Scientist: The target is a Colicin D immunity protein domain-containing protein from Bacteroidota: MVSNNIMLLDKIHLQKYIYLLGLFVSNQIDISSFEDLFLKIRREDNYWLSGLFNNKIGKVLDSLFLDVDEYTPDCLFDPNNKFTINETELKKRASESLNTLKKII

The starting design is a 73-residue minibinder: HNAIEEAIRINELKEEARRLMKRLKDKFAENGPSPEQERRLARLRERLRELFLNPSSPERVEAYIREVEELLQ

Folding the sequences together gives this model.
């Protein structure tokens, strides 16, 4: 099972993100709800914001945060703008993040 | 010394850097970014990601902030 120094606390504090990603990737919540909840949960997450996650986990979460921050709704999305991403790309990145987090824990 | 306090300080600087970069993207988009502005945004985007994804000193984050602030003026 868990046999390394990826701390029990890392796993505990990851559950809400893994659950939320699972809902989004399986289309149980829409992207607007995912964006709002993810950003709200992160903003209130002192464990993440104090740098307490293992470095590998922290990198995945920070990369996902920057991807969500770059997301633009389809009606405003310009495919020539390299500094925004659309729903299709965010879903892909969320799925990749979820898979990576599941492999680490 | 407090490693948690240091991490909080660095995270606060990274959040400021992110907010400023977002403002810069909006400013350049307002007038349609020139090719020069697009290249500058691309470099700044890459640097911001490096600052978030790798260990970064407060000094490196502060230097990034100053560069973005100069472009916002």

Where do they meet?

Colleague: On the binder's first helix, I4 and I8 touch target L52 and S50, E15 pairs with target R42, and R18 and K22 pair with target D69. On its second, L41 and A42 meet target F83, R45 and R49 engage the acidic patch of target D67 and E70, and F52 and L53 cover the target from K59 to L66. Every structure and outcome here is a computed prediction, with nothing measured in a laboratory.

Scientist: Is binding enhanced by A to E at position 7 with R to G at position 18?

Colleague: No, predicted binding is greatly diminished. Binder E7 rests on target S50 and G51, but glycine gives up the arginine's packing on target F65 and its salt bridge to D69. Binder K22 also loses its hydrogen bond to that aspartate's backbone.

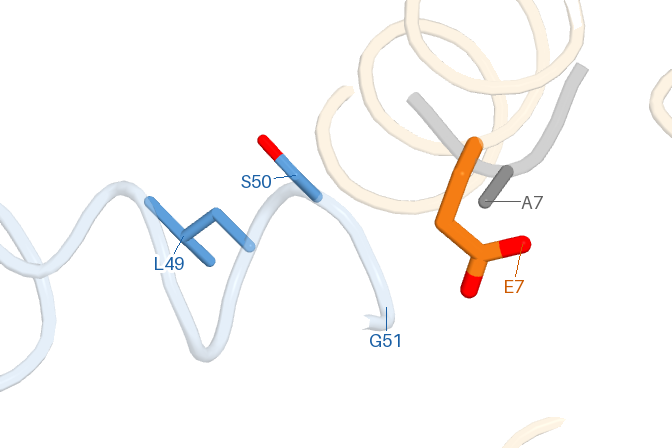
A to E at position 7, with the old side chain gray, the new one orange, and target L49, S50 and G51 blue. Here and below, any dashes link polar atoms that lie close in one sampled model; the text counts only contacts that most of the models share.

Scientist: Should E to Q at position 38 with L to Y at position 53 be avoided?

Colleague: Yes, modelled binding drops sharply. Binder Q38 settles against target F83 and binder Y53 adds a hydrogen bond to target S63, while binder I8 leaves target S50. These contacts hardly explain so large a drop.

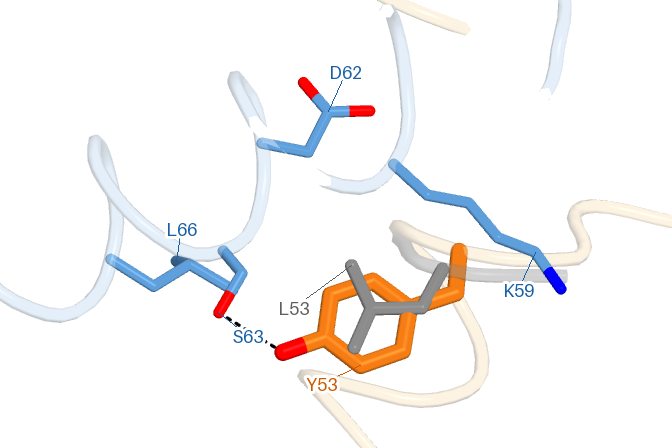
L to Y at position 53, beside target K59, D62, S63 and L66.

Scientist: I wonder how I to W at position 4 with R to H at position 49 affects recognition.

Colleague: Predicted recognition suffers badly. Tryptophan reaches target S50 as well as L52, but histidine replaces the salt bridges to target D67 and E70 with a hydrogen bond to E70. A shorter, mostly neutral side chain probably serves this acidic patch poorly.

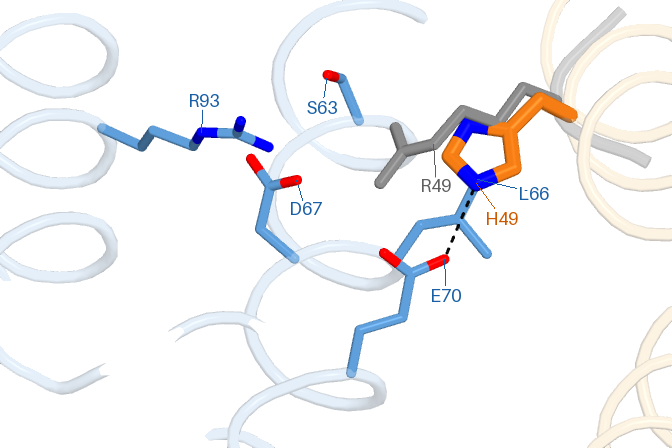
R to H at position 49, near target L66, D67, E70 and R93.

Scientist: Would A to Q at position 7 with L to F at position 41 bind better or worse than the incumbent?

Colleague: Far worse, by prediction. Binder Q7 finds no lasting contact, and the pose shifts, with position 41 trading target F83 for F77. Binder F28 joins it there, while binder R18 stops packing against target D69.

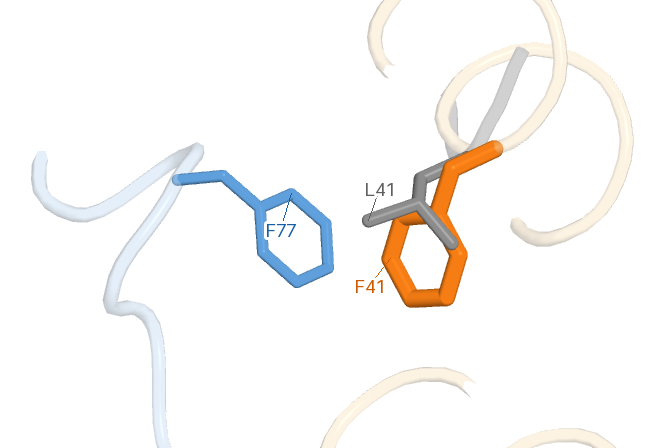
L to F at position 41, by target F77, with the old binder overlaid on the new pose.

Scientist: How does I to F at position 8 with F to Y at position 52 change affinity?

Colleague: It is predicted to raise it, making this the incumbent. Binder I8 touched target S50, whereas F8 lies against target L49, a plausible hydrophobic partner. Binder Y52 keeps the contacts with target D62, F65 and L66. Either substitution could be responsible.

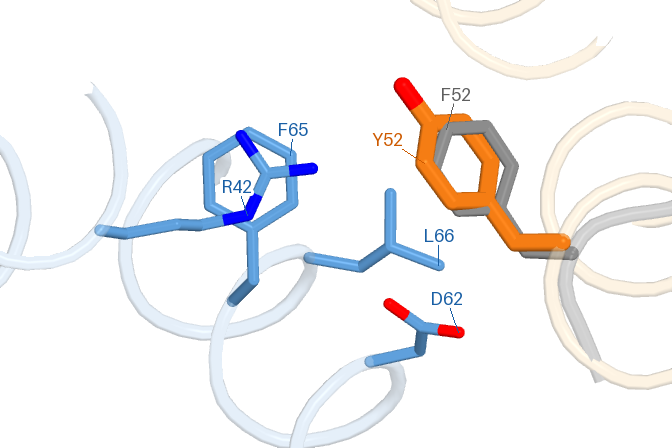
F to Y at position 52, among target R42, D62, F65 and L66.

Scientist: Does E to R at position 15 with R to F at position 45 enhance binding?

Colleague: No, expected binding is much diminished, and no reliable pose emerges. The old residues formed salt bridges with target R42 and E70, respectively. Neither replacement can, and arginine at position 15 may repel target R42.

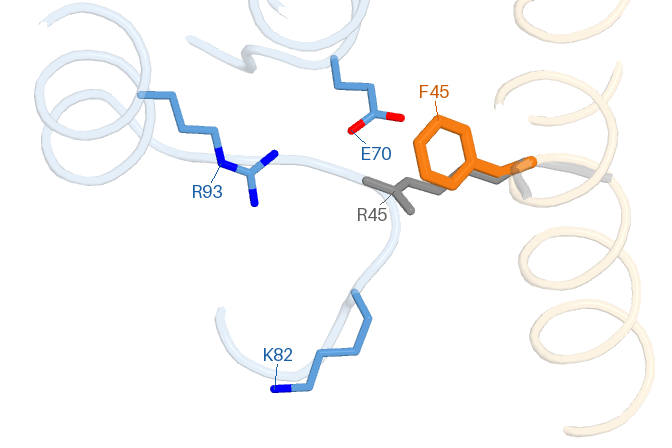
R to F at position 45, overlaid on the earlier pose, near target E70, K82 and R93.

Scientist: Should N to T at position 11 with M to F at position 21 be avoided?

Colleague: No, this step boosts predicted binding, and both carry forward. Where asparagine only grazed the target, binder T11 nestles against target L49 and hydrogen-bonds to its backbone. Position 21 has no stable contact before or after, though it could act indirectly. Binder K25 gains a hydrogen bond to target F83's backbone, while binder I4, K22 and R45 each lose some contact.

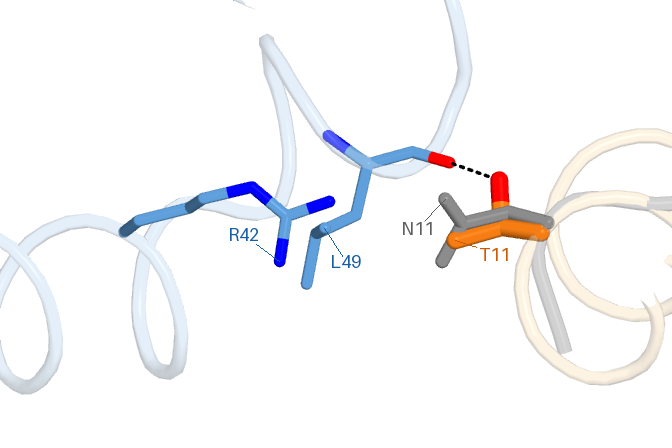
N to T at position 11, beside target R42 and L49.

Scientist: What do E to Y at position 15 and R to S at position 18 do to recognition?

Colleague: Computed recognition suffers severely, and the binder cannot be placed with confidence. The substitutions remove the charges that paired with target R42 and D69, which probably anchor the first helix.

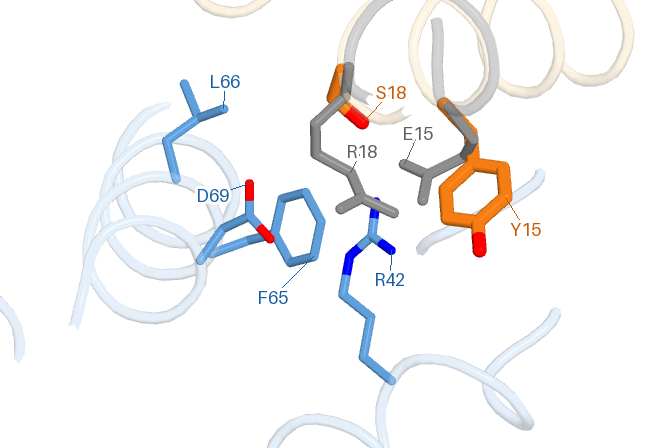
E to Y at position 15 and R to S at position 18, near target R42, F65 and D69.

Scientist: Would E to D at position 15 with K to I at position 25 bind better or worse?

Colleague: Better, as modelled, so it becomes the incumbent. The shorter aspartate keeps the salt bridge to target R42 but leaves F65. Isoleucine gives up lysine's hydrogen bond and lies against target N81 and F83. Binder A29 now touches target N80 and makes a backbone hydrogen bond to it, suggesting a closer fit along that loop. Binder K22 regains its hydrogen bond to target D69, while binder F8 loses target N46 and S50.

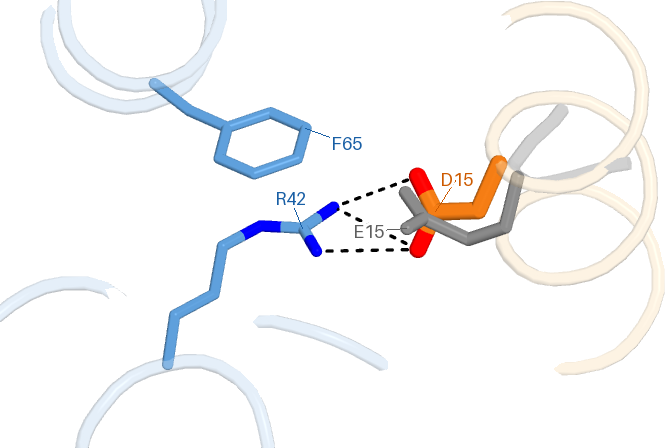
E to D at position 15, beside target R42 and F65.

Scientist: How does A to S at position 29 with R to V at position 49 change affinity?

Colleague: It lowers predicted affinity greatly. Serine still touches target N80, without the backbone hydrogen bond. Valine only brushes target L66 and cannot pair with D67 or E70, and binder L53 slips off target D62 and S63.

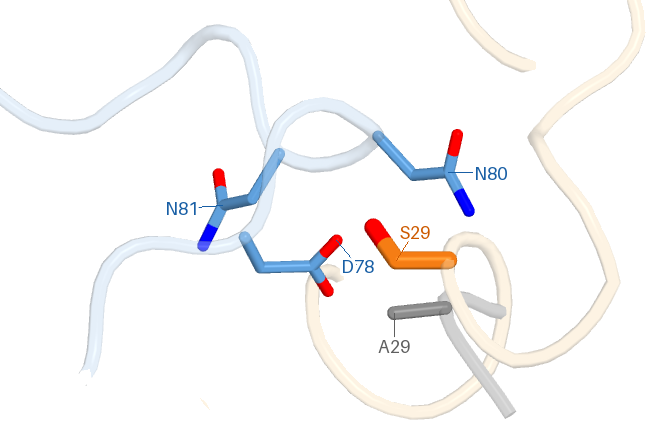
A to S at position 29, by target D78, N80 and N81.

Scientist: Is binding enhanced by R to M at position 18 with L to A at position 41?

Colleague: No, modelled binding falls steeply. Methionine still covers target F65 and D69 but forms no salt bridge, hinting that packing alone is insufficient. Alanine stays on target F83, though binder I25 and A29 lose target N81 and N80.

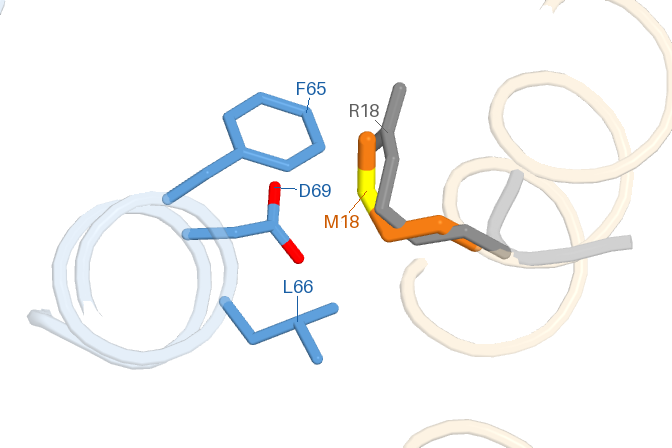
R to M at position 18, against target F65, L66 and D69.

Scientist: Should F to V at position 8 with R to V at position 18 be avoided?

Colleague: Yes, predicted binding drops heavily. Position 8 trades target L49 for S50, and binder V18 scarcely reaches target D69. Contacts with target N80 and N81 are lost too, and a new hydrogen bond from binder Y52 to target R42 apparently cannot compensate.

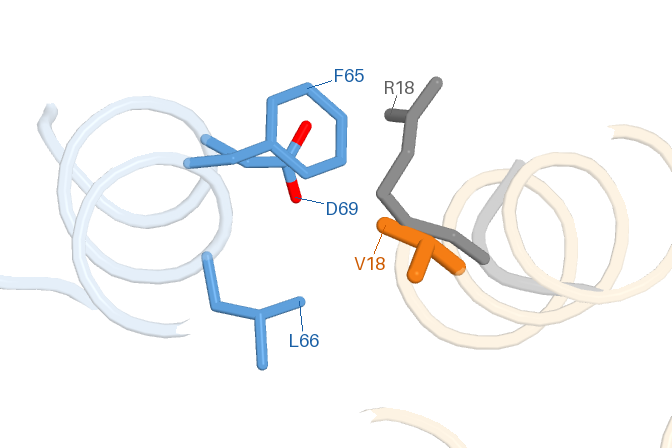
R to V at position 18, near target F65, L66 and D69.

Scientist: Can you help me understand how G to I at position 32 with R to Q at position 49 affects recognition?

Colleague: It is expected to suffer greatly, with no dependable pose. Glutamine lacks the charge that paired with target D67 and E70. The glycine only skimmed target N80, but replacing it might strain the binder's loop.

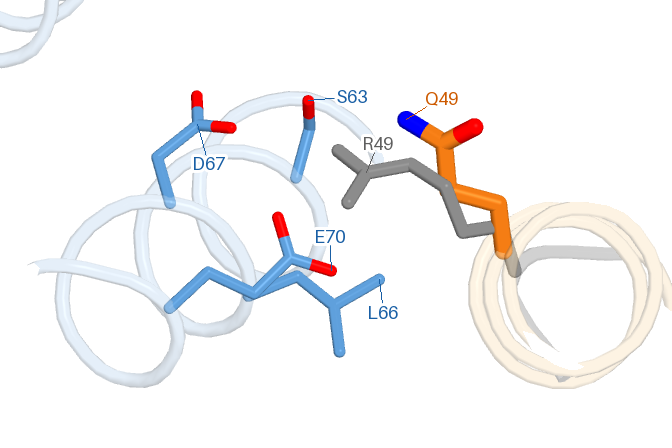
R to Q at position 49, near target S63, L66, D67 and E70.

Scientist: Would R to A at position 49 with L to Q at position 53 bind better or worse?

Colleague: Far worse in the prediction, and the placement is uncertain. Alanine cannot bridge to target D67 and E70, while polar glutamine replaces a leucine that lay against target K59, D62 and S63.

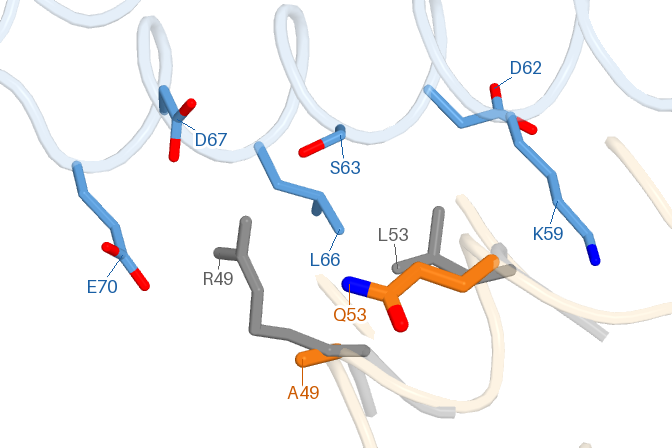
R to A at position 49 and L to Q at position 53, overlaid on the earlier pose, near target K59, D62, D67 and E70.

Scientist: How does T to G at position 11 with E to Y at position 38 change affinity?

Colleague: Computed affinity is much lower. Glycine abandons target L49, and tyrosine exchanges a salt bridge with target K82 for packing on F83. Binder D15 also loses target R42, and binder A29 loses target N80.

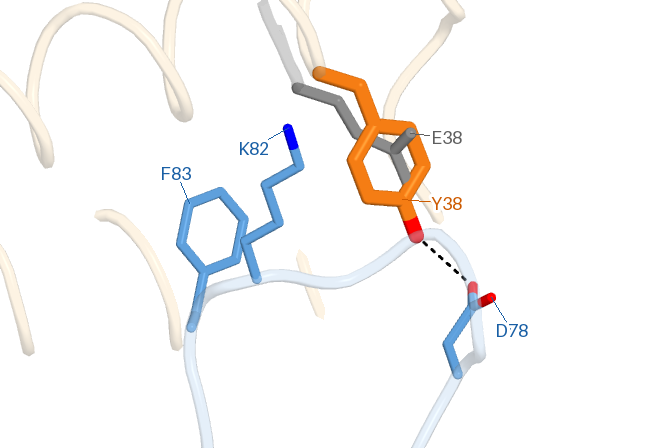
E to Y at position 38, beside target D78, K82 and F83.

Scientist: Is binding enhanced by F to Y at position 8 with P to E at position 33?

Colleague: No, predicted binding is diminished. Tyrosine stays on target L49, but glutamate in the binder's loop loses proline's contact with target N80. Binder A29 and E38 lose packing nearby, which may outweigh a new hydrogen bond from binder R49 to target S63.

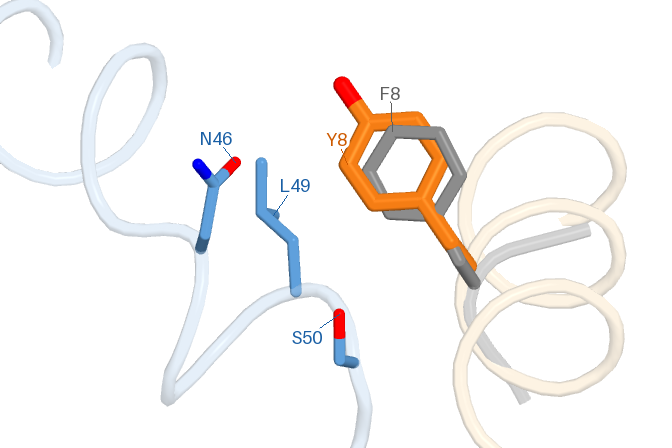
F to Y at position 8, near target N46, L49 and S50.

Scientist: Which design is best overall?

Colleague: The incumbent carrying F8, T11, D15, F21, I25 and Y52, predicted to bind far better than the start, with a confidently modelled interface: HNAIEEAFRITELKDEARRLFKRLIDKFAENGPSPEQERRLARLRERLRELYLNPSSPERVEAYIREVEELLQ

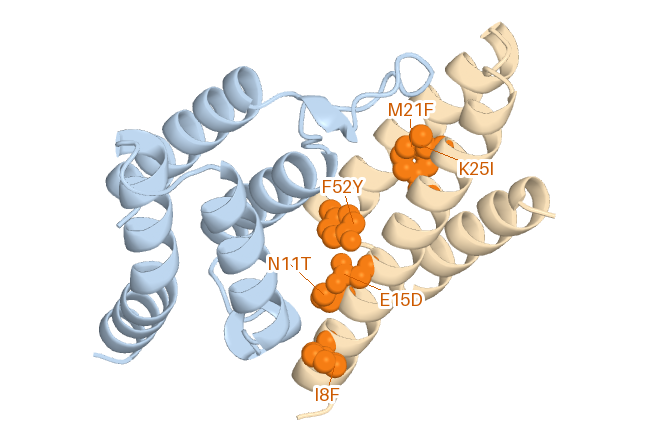
The final complex, with the target pale blue, the binder pale orange, and side chains that differ from the start as orange spheres.

Scientist: What does this target want from a binder?

Colleague: The predictions favor matched charges: arginine at binder position 18 for target D69, arginines at 45 and 49 for the target's D67 and E70 patch, and acids at 15 and 38 for target R42 and K82. They also favor binder F8 and T11 on target L49, an aromatic at 52 and leucine at 53 along the target helix, and binder I25, A29, P33 and L41 against the target loop from N80 to F83.

Substitutions come in pairs here, so individual roles are inferences. Still, every step replacing binder R18 or R49, or removing the acid at 15, is predicted to be far worse. The predictions argue most consistently against trading those charges away, even for side chains that keep the packing.